Researcher: The binder covers a largely nonpolar surface, formed by helices and neighbouring loops, on the HTH-type transcriptional regulator ImmR from Bacteroidota. The target sequence is: METQALKELGRIIREKREEKGLTQIEVADKAELDRNYIGMVERGERNPSYLSLIKIAKGLNITVDQLIKP

The starting binder is a nanobody, numbered sequentially along its chain: QVQLVESGGGSVQAGGSLRLSCAASGTIERFGTVGWFRQAPGKEREGVAALFVEVGLTYYADSVKGRFTVSLDNAKNTVYLQMNSLKPEDTALYYCAARKILSLWIFRPENYTYWGQGTQVTVSA

Computed backbone of the complex, before any changes:
């Protein structure tokens, strides 16, 4: 259940990154996060904080609200 | 280990107000999200409001926007749901729920790990 939620989060982030034509390294650099971090999140291997999610959204050149789903 | 206890439910007439409380047995700052859900008889449980604890950001279901406000009191380890301008369709059993795992889906009950027992809210026409 928790692992499934982290994988779903990672899938959504990967899809948005791919829509933008960005690499994981490009997103991490823009977000000012460790270069391996985006890959780990996309694979469901990390539970990011909300503040980290804000940084990821910045790296994707979107707002976090564009990721949030009701 | 973690216990959530709702209180503050009751009966009011349409147009009235109630404030629900969700007291946590552990530190509420350990949760990523606290959500309020409700379930009317014969209906599925639905999301009402959510609070991303770390940043204080709140989200509301369209049916309650402008009428309900969620807030946090860290000192009391308690999340509140202020419900104003209540309508008969707000009648339901209200639950608070919490999760530690970040999910972009704010109102999916299956993404919430900890649940209170519920407190009844009844709004008369």
């Amino acid at each position: 259940m928790e692992t499934q939620a982290l994988k779903e989060l990672g899938r959504i982030i990967r899809e948005k990154r791919e829509e933008k034509g960005l690499t994981q390294i490009e997103v991490a650099d823009k977000a000012e996060l460790d270069r391996n971090y985006i890959g780990m999140v996309e694979r469901g291997e990390r539970n990011p904080s909300y503040l980290s999610l804000i940084k990821i959204a910045k790296g994707l050149n979107i707002t976090v609200d564009q990721l949030i789903k009701p | 280990q973690v216990q959530l206890v709702e209180s503050g439910g009751g009966s009011v007439q349409a147009g009235g107000s109630l404030r629900l409380s969700c007291a946590a047995s552990g530190t509420i700052e350990r949760f990523g999200t606290v959500g309020w859900f409700r379930q009317a008889p014969g209906k599925e449980r639905e999301g009402v409001a959510a609070l991303f604890v770390e940043v204080g950001l709140t989200y509301y279901a369209d049916s309650v926007k402008g009428r309900f406000t969620v807030s946090l009191d860290n000192a009391k380890n308690t999340v509140y749901l202020q419900m104003n301008s209540l309508k008969p369709e707000d009648t339901a059993l209200y639950y608070c729920a919490a999760r530690k795992i970040l999910s972009l889906w704010i109102f999916r009950p299956e993404n919430y790990t900890y649940w209170g027992q519920g407190t009844q809210v009844t709004v008369s026409a």

Modeller: All structures and binding effects here are inferred by computation, not observed. The binder's CDR2 lies against target Y50 and L51. Its CDR3 reaches the target's L9, I12 and L53 and forms backbone hydrogen bonds with N47 and K69.

Researcher: Binder E54 hydrogen-bonds to the backbone of target Y50 and L51 and rests against L51. What happens to binding with E54->Y?

Modeller: Predicted binding deteriorates, and no reliable pose emerges. A carboxylate suits exposed backbone NH groups at the start of a helix, and tyrosine probably cannot take over that role. E54 stays.

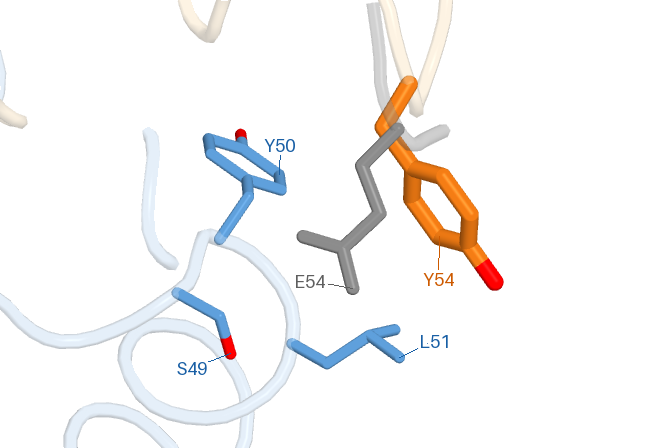
E54->Y beside target S49, Y50 and L51, with the old side chain gray, the new one orange and target residues blue. In every panel, a dashed line is a polar contact in that particular model; the text counts only contacts that most of the models share.

Researcher: Binder L102 contacts target L9, P48 and L53; L104 contacts L9, I12, L53 and L67; F107 lies on P70. How would you classify binding with L102->K/L104->D/F107->L?

Modeller: Greatly decreased in the prediction, with no dependable pose. Burying charges among nonpolar residues is a likely cost, though the mutations cannot be judged separately. None is kept.

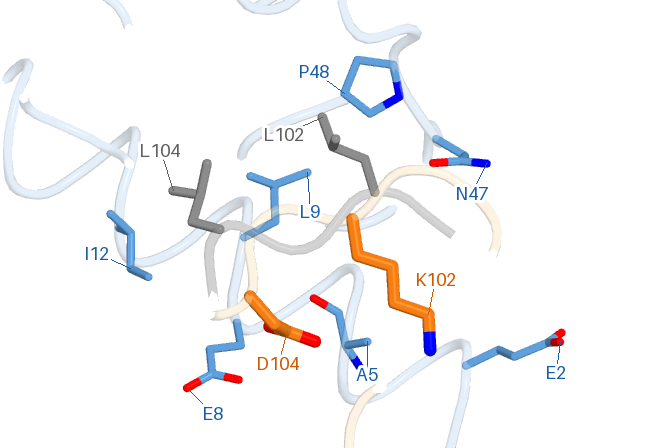
L102->K and L104->D laid onto the earlier pose, near target L9, I12, N47 and P48.

Researcher: Binder G32, in CDR1, has no steady target contact. Does G32->I reduce binding?

Modeller: No, it is predicted to increase it, so this becomes the best design so far. I32 only grazes target N47 and P48, while binder I101 loses contact with N47. The contacts hardly explain the gain; isoleucine may steady the binder's loops.

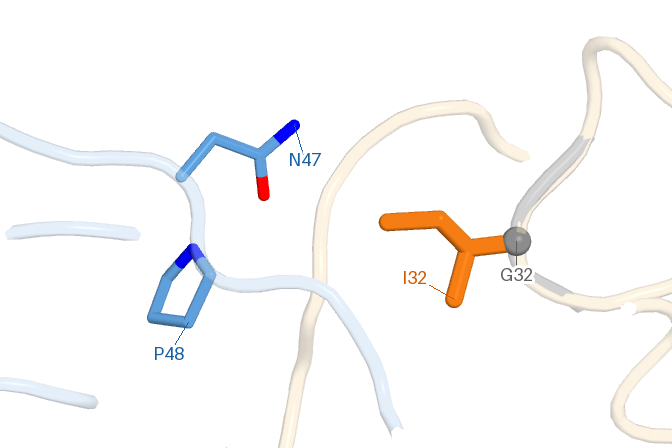
G32->I near target N47 and P48.

Researcher: Binder E54 holds target Y50's backbone, L104 sits in the nonpolar patch, and F107 covers P70. If the best design so far acquires E54->K/L104->V/F107->N, which way does binding move?

Modeller: Sharply downward, by prediction, leaving the pose uncertain. Lysine cannot accept hydrogen bonds as glutamate does, but the other mutations may contribute too. All are dropped.

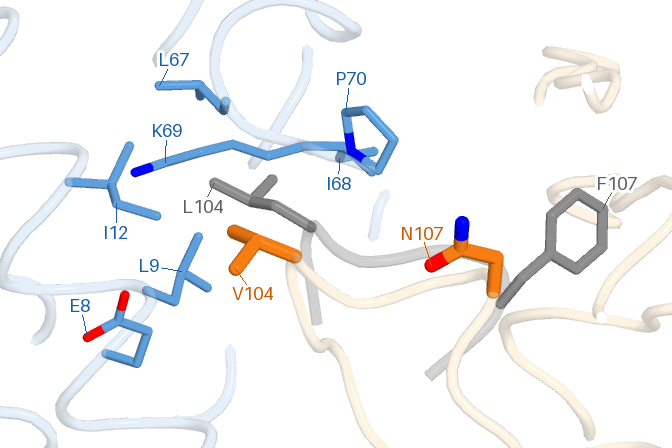
L104->V and F107->N near target L9, I12, L67 and P70.

Researcher: Binder V55 touches target Y50 and L51, K100's backbone bonds to N47, and W105 bonds to E8 and leans on K69. What happens with V55->F/K100->S/W105->V?

Modeller: Predicted binding deteriorates greatly, and the binder cannot be placed with confidence. Phenylalanine may crowd Y50, or valine may cover K69 poorly; this trial cannot tell which. The set is discarded.

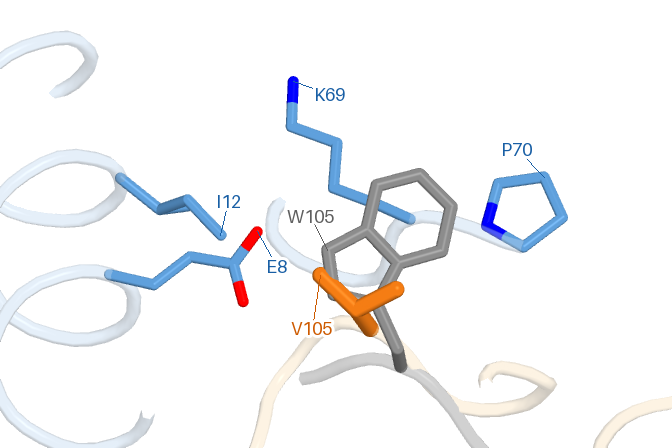
W105->V near target E8, I12, K69 and P70.

Researcher: Binder R108 forms a salt bridge with target E8. Is binding increased, decreased or unchanged by R108->Y?

Modeller: Decreased, according to the model. Tyrosine finds no lasting contact, although binder I106 gains one with target P70. Losing the charge pair is the likely cause, so R108 stays.

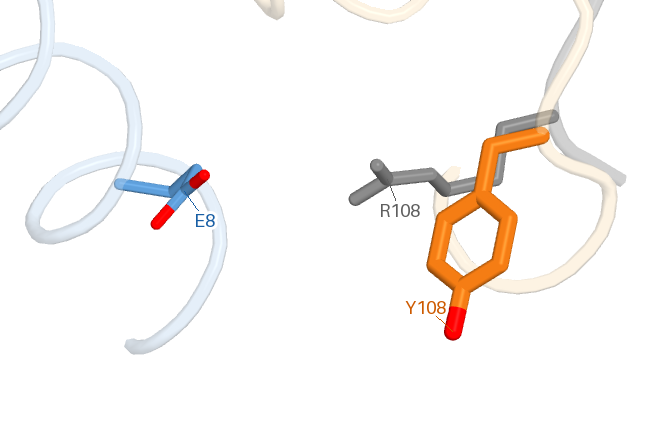
R108->Y beside target E8.

Researcher: Binder L102 and L104 share target L9 and L53, while W105 meets E8 and K69. Does L102->M/L104->A/W105->Y reduce binding?

Modeller: No, predicted binding increases greatly, and all three enter the best design so far. M102 keeps the leucine's contacts and adds target S49, Y50 and I68. A104 gives up I12, L53 and L67 but retains L9 and its backbone bond to K69. Y105 rests against E8 and K69 without the hydrogen bond. Flexible methionine may fit better beside a smaller neighbour, but this trial cannot divide the credit.

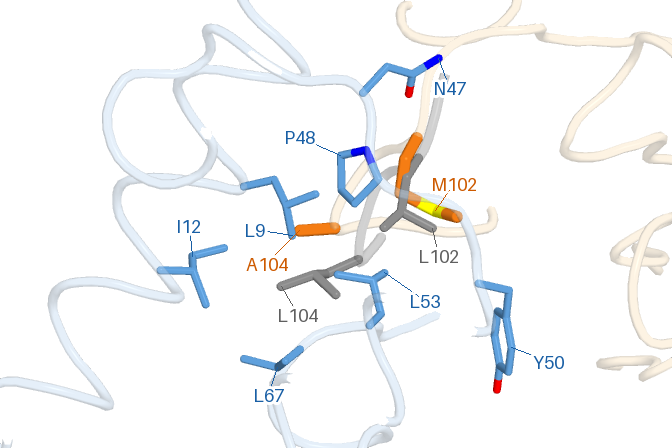
L102->M and L104->A among target L9, I12, P48, Y50, L53 and L67.

Researcher: Binder F107 lies on target P70. Which way would binding move with F107->V?

Modeller: Probably nowhere; the prediction stays about flat. Valine still touches P70, and binder Y59 gains contact there while losing its hydrogen bond to target Y50. A smaller nonpolar group seems sufficient, but F107 is retained.

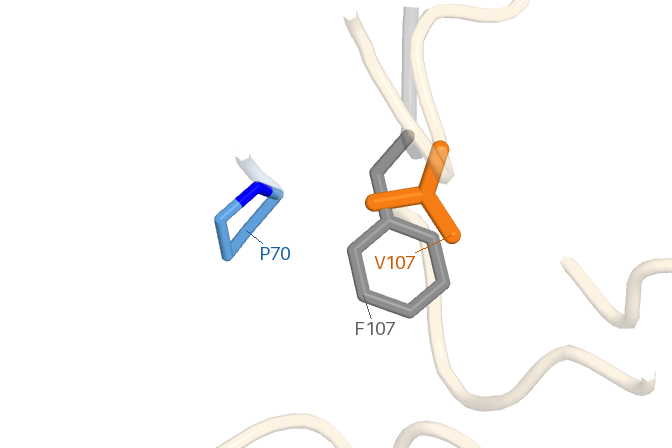
F107->V beside target P70.

Researcher: Binder L57 rests against target Y50. What happens to binding with L57->A?

Modeller: Predicted binding improves, making this the best design so far. Alanine still touches Y50, and binder Y59 now hydrogen-bonds to target D65 and contacts D65 and I68. Some contacts fade, including binder M102 with I68 and A104 with L9. Removing bulk may let Y59 settle closer.

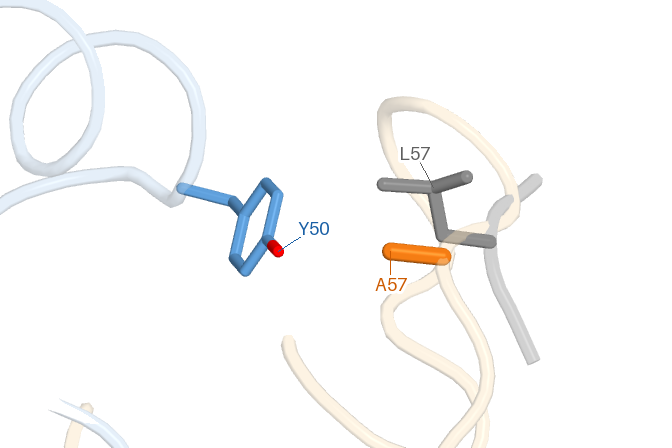
L57->A beside target Y50.

Researcher: Binder M102 spans target L9, P48, S49, Y50 and L53. How would you classify binding with M102->L?

Modeller: Greatly decreased, in the model. Leucine keeps L9, P48, L53 and the backbone bond to N47 but misses S49 and Y50. This isolates methionine's value in the present design, probably its longer, unbranched reach. M102 stays.

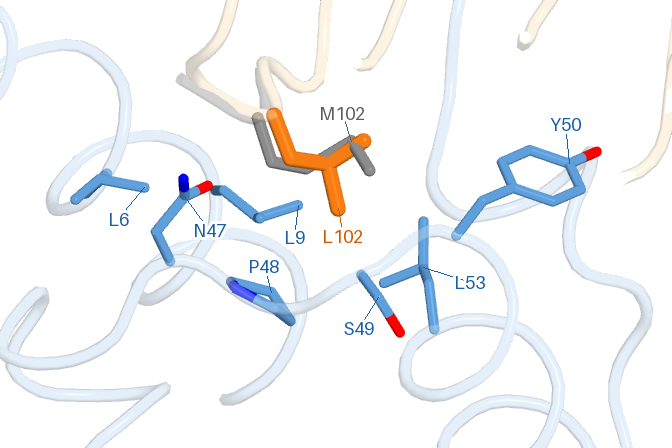
M102->L among target L9, P48, S49, Y50 and L53.

Researcher: With binder M102 touching those same target residues, does M102->I reduce binding?

Modeller: Yes, a reduction is predicted, so it is not kept. Isoleucine also misses S49 and Y50, and binder Y59 loses its packing against target D65. Being nonpolar is apparently not enough without the right shape.

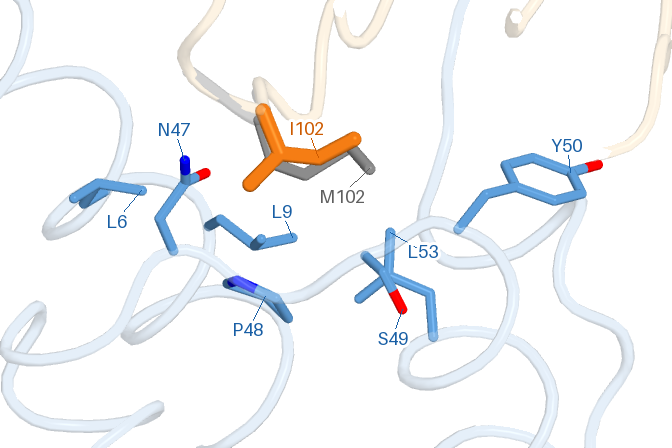
M102->I among target L9, P48, S49, Y50 and L53.

Researcher: Binder M102 fills that site, F107 covers target P70, and N111 just brushes A5. Where would binding go with M102->Y/F107->I/N111->R?

Modeller: Far downward, the model suggests, and none is kept. R111 gains a salt bridge with target E8 and I107 still meets P70, but Y102 loses P48, S49 and Y50. Binder Y59 also loses its hydrogen bonds to Y50 and D65. A rigid ring may fit poorly at 102, though it is not tested alone.

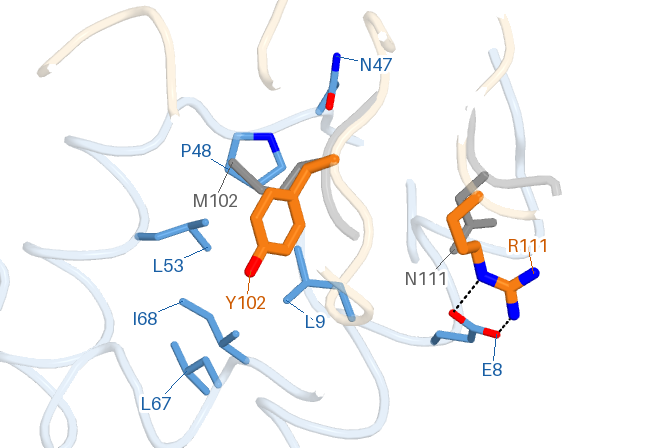
M102->Y and N111->R near target E8, L9, P48 and L53.

Researcher: Binder F107 still rests on target P70. What happens with F107->T?

Modeller: Binding is expected to deteriorate, so F107 stays. Threonine touches P70 too, so the contacts alone do not explain it. Since similarly sized valine was tolerated in an earlier design, the polar hydroxyl may be the problem.

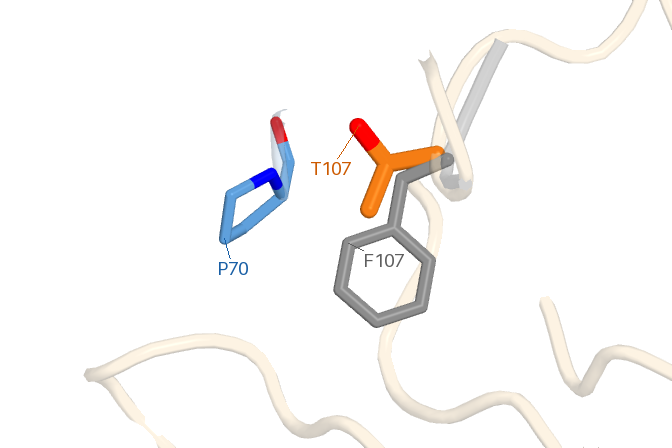
F107->T beside target P70.

Researcher: Binder K100 bonds to target N47 through its backbone. How would you classify binding with K100->R?

Modeller: Essentially unchanged in the prediction. Arginine keeps the backbone bond and adds no contact, which probably explains why the swap matters little. K100 is retained.

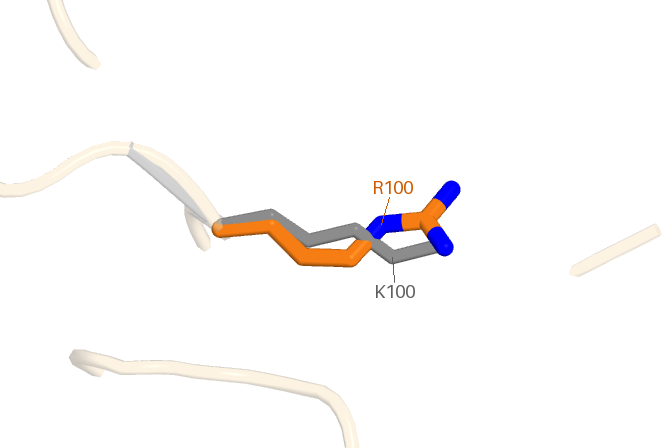
K100->R, with no target residue close enough to be drawn.

Researcher: Binder F52 contacts target Y50 and I68, E54 bonds to the backbone of Y50 and L51, and Y105 leans on K69. Does F52->Y/E54->H/Y105->P reduce binding?

Modeller: Yes, predicted binding falls greatly, with no trustworthy pose, and the set is dropped. Histidine removes the carboxylate, and proline could distort the stretch that pairs with K69, but neither is isolated.

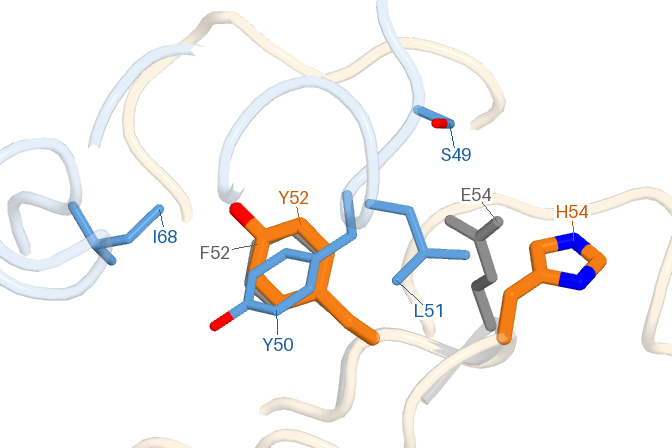
F52->Y and E54->H laid onto the earlier pose, near target S49, Y50, L51 and I68.

Researcher: Binder I32 grazes target N47 and P48, A104 pairs with K69's backbone, and Y105 lies against K69. Which way would binding move with I32->N/A104->G/Y105->W?

Modeller: Steeply downward, by prediction. N32 only brushes P48. W105 spreads over target I12 and L67 through P70, but G104 loses the K69 bond, and binder I106 switches its backbone pairing from K69 to I68. The loop appears to slip, perhaps loosened by glycine or pushed by tryptophan. These mutations are dropped.

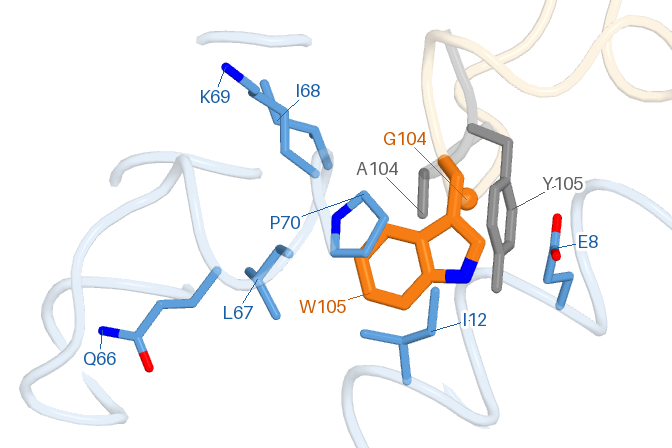
A104->G and Y105->W near target I12, L67, I68, K69 and P70.

Researcher: Which design is best overall?

Modeller: The one carrying G32->I/L57->A/L102->M/L104->A/W105->Y. Its predicted binding is far better than the start's, and its interface is modelled with confidence. Its sequence is: QVQLVESGGGSVQAGGSLRLSCAASGTIERFITVGWFRQAPGKEREGVAALFVEVGATYYADSVKGRFTVSLDNAKNTVYLQMNSLKPEDTALYYCAARKIMSAYIFRPENYTYWGQGTQVTVSA

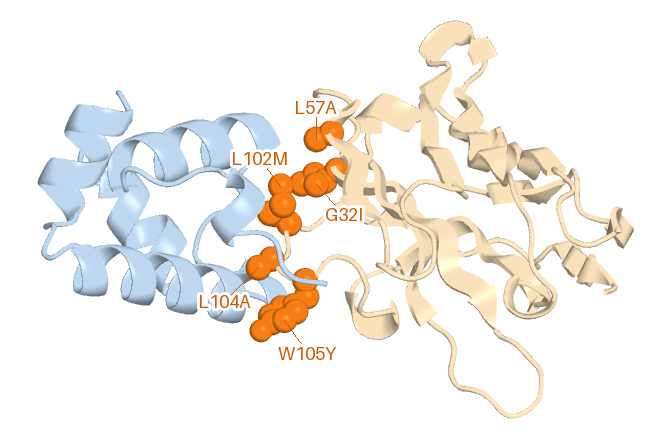
The final complex, with the target pale blue, the binder pale orange and side chains that differ from the start as orange spheres.

Researcher: What does this target want from a binder?

Modeller: The predictions favor a flexible nonpolar methionine at binder 102, reaching from target L9 and L53 to S49 and Y50. Around it, they favor backbone bonds from binder 100 and 102 to target N47, and from 104 and 106 to K69. Alanine at 104 and tyrosine at 105 work in that company. Binder 107 suits a nonpolar group against P70, 108 an arginine facing E8, and 32 isoleucine over glycine.

In CDR2, they favor glutamate at 54 for the backbone of target Y50 and L51, with F52 and V55 against Y50. A small residue at 57 accompanies Y59 bonding to target Y50 and D65.

They disfavor branched side chains at 102, threonine at 107, and replacing E54 or R108. Charges in the nonpolar patch, glycine at 104 and proline at 105 also look risky, though each appears only alongside other mutations.